# Fitting a minibinder to a helical surface of cutinase

How does a small protein recognize a surface made largely of hydrocarbon? Nonpolar side chains readily hide from water, but they offer little of the directionality that hydrogen bonds provide. That was the problem posed by this site on cutinase, a mostly helical patch rich in leucine, valine and alanine.

The target sequence: MAEQRKAVSSSLDIGSQQPIPDPLAKFPSGPLNQFLRIVSTLPAGARALDAVGKVLTPLQQRLADAVNIETTRDDMMQSISCTDVTVIFARGTTEPGNIGLVTGPPFIDALKEQLGSKSLAVQGVKYPATFAGFNLNGTEGVSSMTDFINQAITRCPNTKVVMSGYSQGALVLRSTADSLPVGTMSKINSVVTFGDPRNQTAITGASGKSMVICQENDSVCSGGFINIEHLTYGANATTAAQFVLQKVNGK

The starting minibinder, 66 residues long: MKTKITRKKRRKVIKEVVEFLYEAFKILDKNFGVKLDPKDLHPFIVGIAKEIVDVFFANDPNDKEE

The predicted pose of the binder on its target:
Amino acid sequence: MAEQRKAVSSSLDIGSQQPIPDPLAKFPSGPLNQFLRIVSTLPAGARALDAVGKVLTPLQQRLADAVNIETTRDDMMQSISCTDVTVIFARGTTEPGNIGLVTGPPFIDALKEQLGSKSLAVQGVKYPATFAGFNLNGTEGVSSMTDFINQAITRCPNTKVVMSGYSQGALVLRSTADSLPVGTMSKINSVVTFGDPRNQTAITGASGKSMVICQENDSVCSGGFINIEHLTYGANATTAAQFVLQKVNGK
Amino acid sequence: MKTKITRKKRRKVIKEVVEFLYEAFKILDKNFGVKLDPKDLHPFIVGIAKEIVDVFFANDPNDKEE
Repeated sequence: MAEQRKAVSSSLDIGSQQPIPDPLAKFPSGPLNQFLRIVSTLPAGARALDAVGKVLTPLQQRLADAVNIETTRDDMMQSISCTDVTVIFARGTTEPGNIGLVTGPPFIDALKEQLGSKSLAVQGVKYPATFAGFNLNGTEGVSSMTDFINQAITRCPNTKVVMSGYSQGALVLRSTADSLPVGTMSKINSVVTFGDPRNQTAITGASGKSMVICQENDSVCSGGFINIEHLTYGANATTAAQFVLQKVNGK
Repeated sequence: MKTKITRKKRRKVIKEVVEFLYEAFKILDKNFGVKLDPKDLHPFIVGIAKEIVDVFFANDPNDKEE
């Protein structure tokens, strides 16, 4: 049992004294990765871990504010006007707002640029995005994502609906796809996940219209600890946007 | 592409990140016994803060700070 963990320095000294499994050999020993390893190895669902998450959320909001990044998009709640494309996005654990900071904003910016004159609505999924929720396979976000999908299809029969999610948000997306009627999933134009912990499993109902993005060294994608590469999906924004545009255009 | 910031703003953002990280470590210590030697704690937190800032920001090449 890991209930009484040693001091941080003891916990962080695993790489120098024993063979590192091949998927973990690429872990940098830098302070951020050591911190992420500590957080990821603590008991999931612990109230204290969720309290740490509550400190991390305002931190990320301050970073977003410093660079004028909007972490909340409520386009579907603010207007019933129909657009050519509707993206419903689920953010990652501890991220602020409803589209977060790490992946949602750069993906949306790249997509807006590539869509040109095609109009875009963006709606973030409303769910807590806690560490405890990660162990519930994203099910806390299913009702919100489902409601927004149904609203998009009902209000705007011609909008191309895109489901997307980062980290825990990819689990929200997968659990939603698992629970949606086949007829509803058939109306989804495309599906994009980033840093997807279940990247080895097909997304229900998304054959031929999904892109599952995992950075080569993102250890979350191989069942490992969160690491700095899990924070770099801004680099995949253009590729993801190109995929969405291809699907919007019927390719 | 990373957002550009001045060196002055970078130092301010790092200081704010450090303050948030100290609060996180207080919670970790209280609830899980996650302690660092006090003389190691500050450099460790500062190192984390710098890496976080560098994920999201790059120095403005037009920055006039010496």

Every structure and every shift in binding described here was computed, and none was measured. Each mutant was made from the best design up to that point, which I will call the parent sequence, and was compared with it.

## The faces of the two binder helices

The first mutant combined L28F, G33L and E51F, and with the parent sequence as the baseline, it lowered predicted affinity. In the parent, binder Leu28 on the first helix rested against target Leu42, while binder Gly33, in a loop, only grazed the target. On the second helix, Glu51 lay against target Gly30 and Leu32 and hydrogen-bonded to the Leu32 backbone. A phenylalanine side chain could not make that bond, which may have mattered. But three changes came together and the mutant could not be placed reliably, so the cause stayed open.

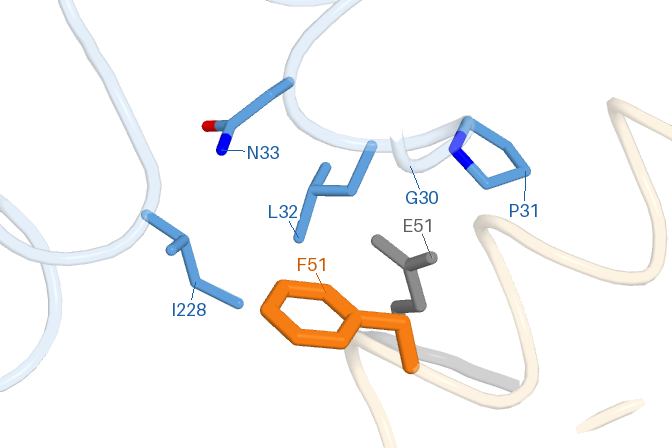
E51F is overlaid on the parent's pose near target Gly30, Pro31 and Leu32, with the old side chain gray, the new one orange and target residues blue. Throughout, dashed lines are the polar contacts of just the one model drawn; the text counts only contacts that most of the models share.

According to the prediction, F25Y, L28A and V55L together made the binder worse at holding the target. Binder Phe25 had touched target Phe35, binder Leu28 had met target Leu42, and binder Val55 had sat against target Ile228 and Leu231. An added hydroxyl, a shortened chain or extra bulk could each have disturbed these nonpolar contacts, and no dependable structure emerged to distinguish them.

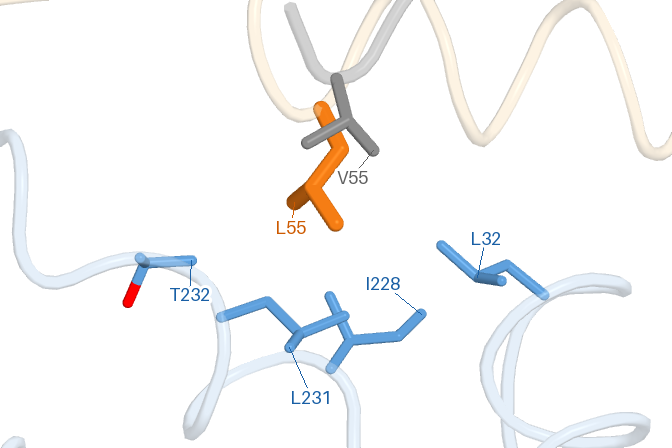
V55L is shown beside target Leu32, Ile228 and Leu231.

For this binder, the combination of F20S, F32I and E51L was predicted to hinder binding. Binder Phe20 had stretched along target Val55, Pro58, Leu59 and Arg62, and binder Phe32 had covered target Leu42, Pro43 and Ala48. Two rings disappeared, and position 51 again lost its hydrogen-bonding group. The mutant's position on the target was uncertain, and no single change could be blamed.

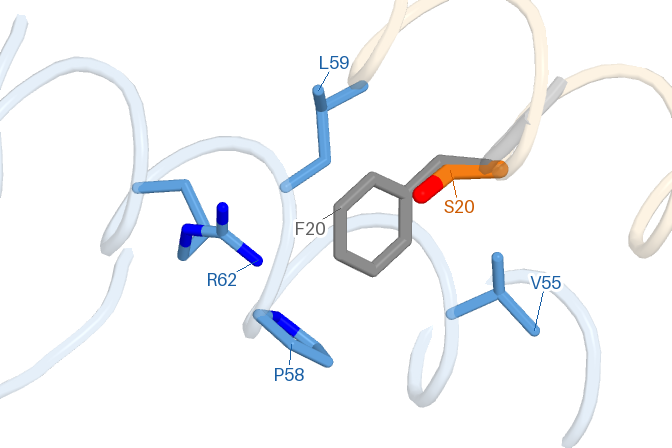
F20S is overlaid on the parent's pose beside target Val55, Pro58, Leu59 and Arg62.

Swapping in E16I, F25A and L36V left a weaker predicted binder. Binder Glu16 had formed a salt bridge with target Arg62, which isoleucine could not keep, and alanine at 25 removed the ring that met target Phe35. Binder Leu36 had no consistent partner on the target. Either lost interaction was a plausible cause, although the modelled complex was too uncertain to tell.

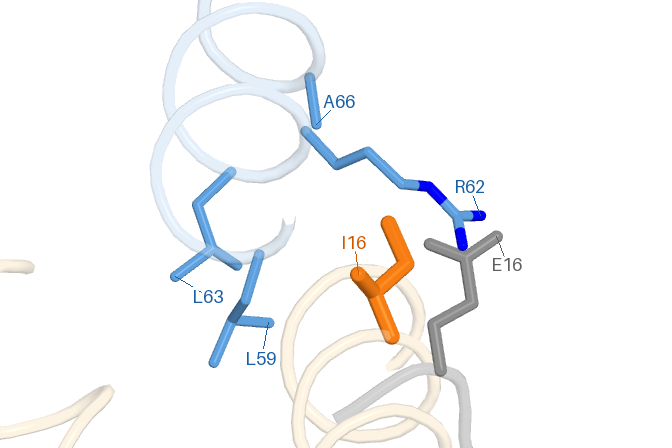
E16I is shown with target Leu59, Arg62, Leu63 and Ala66.

## Around target Leu32 and Leu231

In the I52Q mutant, the binder's computed hold on the target was weaker. Binder Ile52 had leaned on target Leu32. No reliable arrangement was found for the mutant, but I would infer that a polar amide was a poor neighbor for that leucine, since burying an amide without a partner costs its hydrogen bonds to water. The starting design was still the parent sequence.

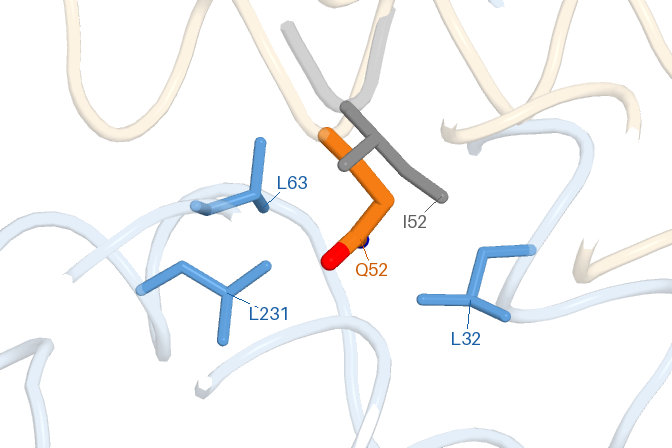
I52Q is shown among target Leu32, Leu63 and Leu231.

Relative to that parent, E51D raised predicted affinity. Binder Asp51 kept both the contact with target Leu32 and the hydrogen bond to its backbone, while the contact with target Gly30 dropped away. Aspartate carried the same carboxylate on a chain one carbon shorter, so it may have made the bond with less flexibility to give up. E51D was carried forward.

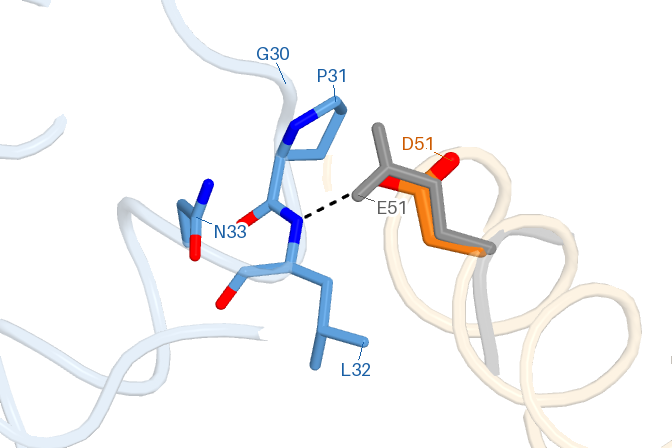
E51D is shown next to target Gly30, Pro31, Leu32 and Asn33.

By the model's account, V55S made the binder far worse at holding the target. In the new parent, binder Val55 nestled against target Leu231, whereas the serine mutant had no trustworthy placement. Serine, being smaller and polar, probably covered that leucine poorly, and it may also have unsettled the binder's own helix.

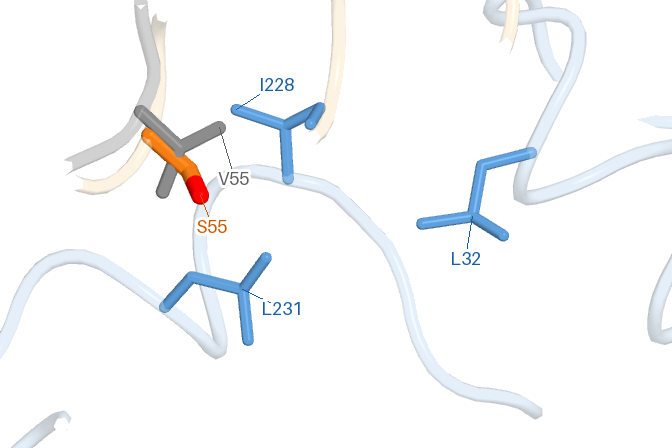
V55S is shown facing target Leu32, Ile228 and Leu231.

## Along the target helix bearing Arg62

Together, F20I, E23L and L28Q were expected to hinder binding severely. Binder Phe20 had spanned the target helix from Val55 to Arg62, binder Glu23 had touched target Val55, and binder Leu28 in this parent met target Val52. Putting glutamine against a valine might have been costly, but Leu28 was never changed alone, and this mutant gave no credible geometry to inspect.

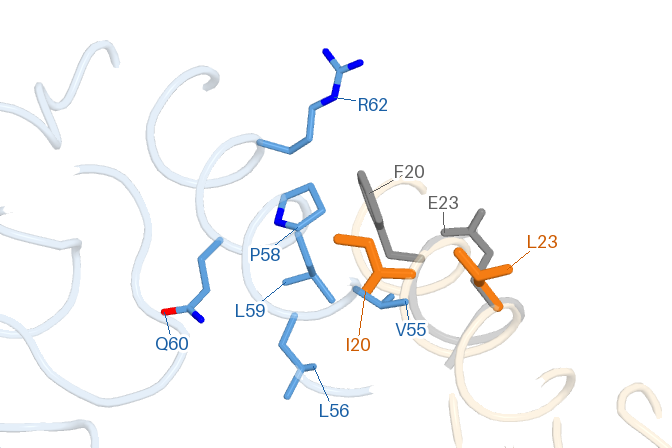
F20I and E23L are overlaid on the parent's pose along target Val55, Pro58, Leu59 and Arg62.

Introducing M1L, K9I and F44H left a much weaker binder in the prediction. Binder Met1 had only brushed target Gly234. Binder Lys9, however, had hydrogen-bonded to the backbone of target Ala66, and binder Phe44 had lain against target Pro31 and Gln34. Isoleucine could not supply that bond, and histidine offered a smaller, more polar ring. With the binding mode unresolved, both explanations remained conjecture.

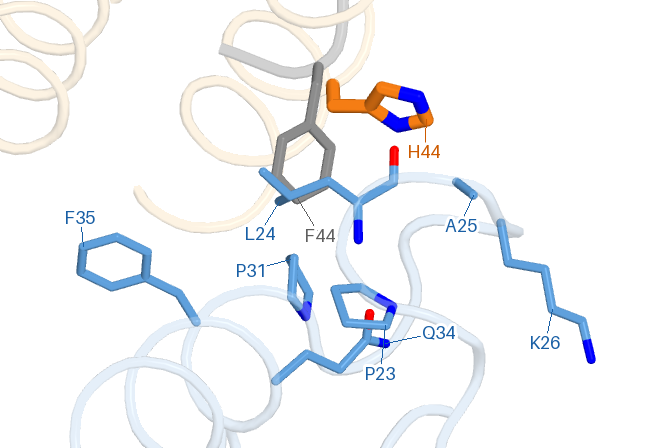
F44H is shown near target Pro31, Gln34 and Phe35.

In the F20D mutant, the predicted hold on the target was much stronger. Phenylalanine had touched target Val55, Pro58, Leu59 and Arg62. Aspartate gave up the valine and proline, stayed against Leu59 and Arg62, and formed a salt bridge with the arginine. Elsewhere, binder Ile5 reached target Val67 and binder Ile52 reached target Leu59, while binder Lys9 lost its contact with target Ala66.

Pairing the arginine's charge was apparently worth more than the ring's broad coverage. That reading also fitted the earlier serine and isoleucine, which removed the ring without supplying a charge, though both came with other changes. F20D joined E51D in the parent sequence.

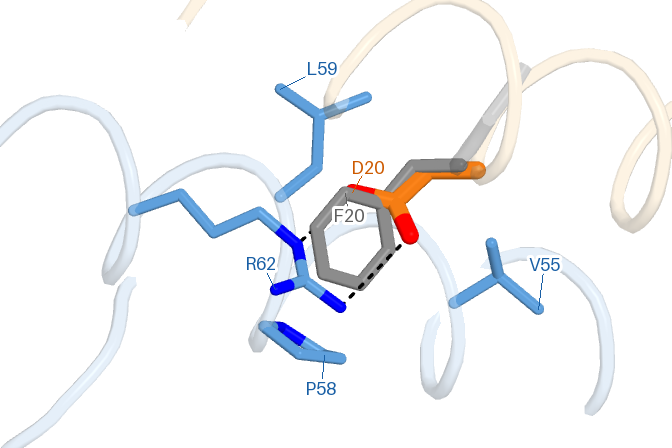
F20D is shown with target Val55, Pro58, Leu59 and Arg62.

## The rim of the interface

Against this baseline, P43I kept predicted affinity about level. Binder Pro43 had made no lasting target contact, and isoleucine merely skimmed target Pro23, while binder Ile27 picked up target Ala48. Presumably too little surface was buried to matter, and the change was not kept.

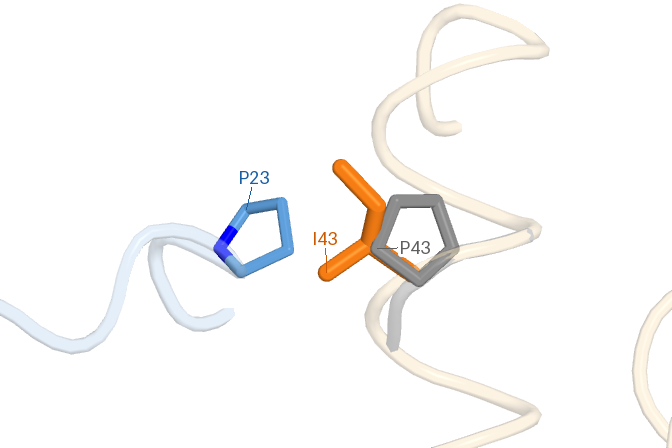
P43I is shown beside target Pro23.

The calculation indicated that G33D made the binder far worse at holding the target. Binder Gly33 had no regular partner in this parent, and aspartate made only glancing contact with target Leu12. Binder Lys9 regained target Ala66, but binder Ile5 lost target Val67 and binder Glu16 lost target Arg62. The local contacts did not explain so large a drop. Perhaps the loop needed a backbone shape that glycine adopts most easily, which would also fit the earlier mutant containing G33L.

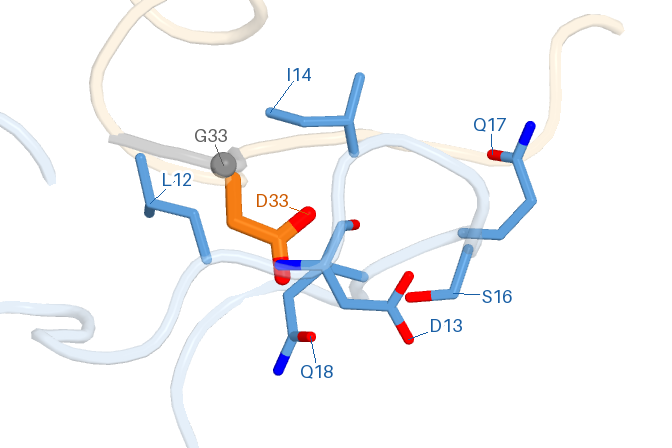
G33D is shown near target Leu12, Asp13 and Ile14.

For this binder, E16K was computed to hinder binding. In the parent sequence, binder Glu16 touched target Arg62, though no longer through a salt bridge, and lysine touched the same residue. Charge was the likely difference, since a positive group now sat beside the arginine. Glu16 stayed.

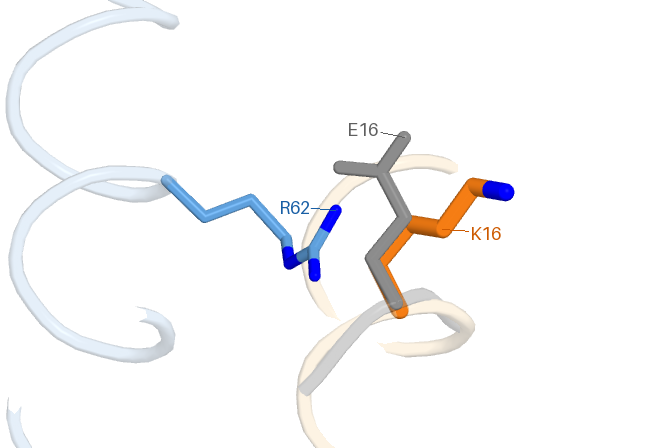
E16K is shown alongside target Arg62.

## Around target Phe35 and the nearby loop

Swapping in A24I, V34I and I48T gave a stronger predicted binder. Binder Ala24 had scarcely reached target Val52 and Val55, whereas isoleucine settled against both, along with target Phe35 and Leu56. Binder position 34 went from no persistent contact to a light touch on target Ile38 and Leu42. Binder Thr48 kept isoleucine's contacts with target Pro31, Leu32 and Phe35 and added a hydrogen bond to the Pro31 backbone.

The neighbors shifted too. Binder Asp20, Phe44 and Asp51 gained target Val55, Phe35 and Pro31, respectively, while binder Leu21 and Ile52 lost target Leu59 and binder Leu28 lost target Val52. Filling a nonpolar gap and satisfying a backbone group were both plausible benefits, but neither was tested alone. All three changes were carried forward.

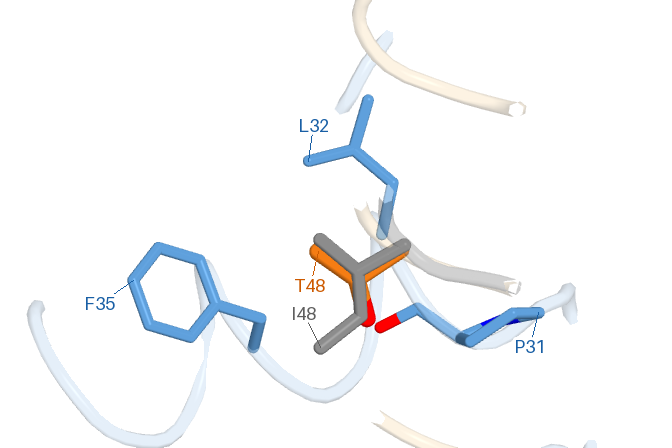
I48T is shown with target Pro31, Leu32 and Phe35.

In the L36F mutant, the modelled hold on the target was essentially unchanged. Binder Leu36 had no stable target contact, and phenylalanine reached target Pro23. Rings often sit well against proline, but this contact brought no evident benefit, so the leucine stayed.

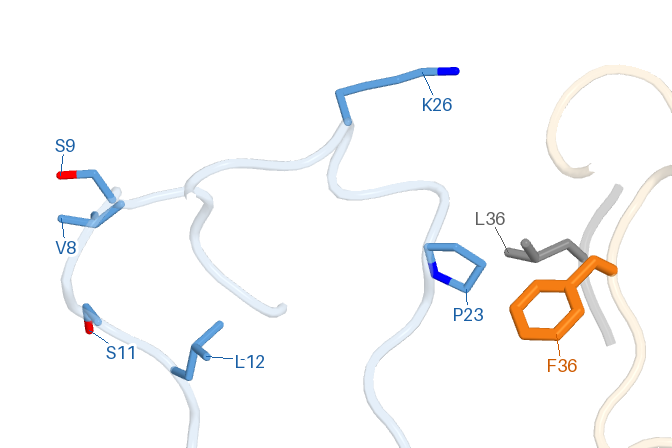
L36F is shown near target Leu12, Pro23 and Lys26.

## The interface as a whole

The best design carried F20D, A24I, V34I, I48T and E51D. It was predicted to bind far better than the starting design, and its interface was modelled with confidence.

Its sequence: MKTKITRKKRRKVIKEVVEDLYEIFKILDKNFGIKLDPKDLHPFIVGTAKDIVDVFFANDPNDKEE

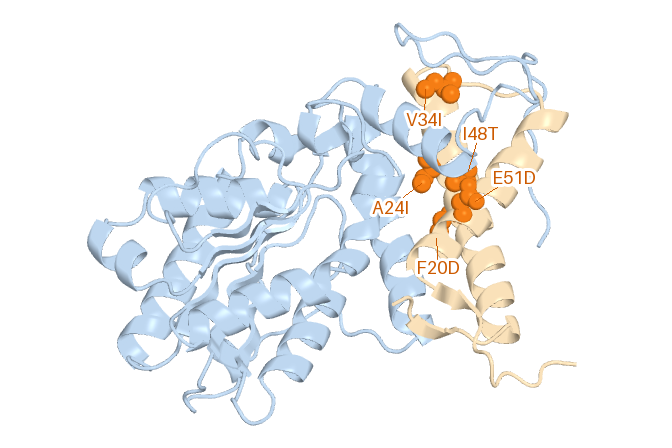
The whole final complex is shown with the target pale blue, the binder pale orange and the side chains that differ from the start as orange spheres.

So what did this target want? The predictions favored a broad nonpolar face with a few well-placed polar groups. Binder Leu21, Ile24, Phe25 and Phe44 gathered around target Phe35, binder Phe32 covered target Leu42, and binder Phe56 and Phe57 met target Leu63, although none of these was tested alone. Single changes supported keeping hydrocarbon at binder positions 52 and 55, facing target Leu32 and Leu231.

Among the binder's polar groups, the clearest preferences were aspartate at 20, paired with target Arg62, and aspartate at 51, bonded to the backbone of target Leu32. Threonine at 48 and isoleucine at 24 and 34 were favored as a set. Extra bulk toward target Pro23 made little difference. The predictions argued against a positive charge at binder position 16, against replacing the loop glycine at 33, and against polar side chains at 52 and 55.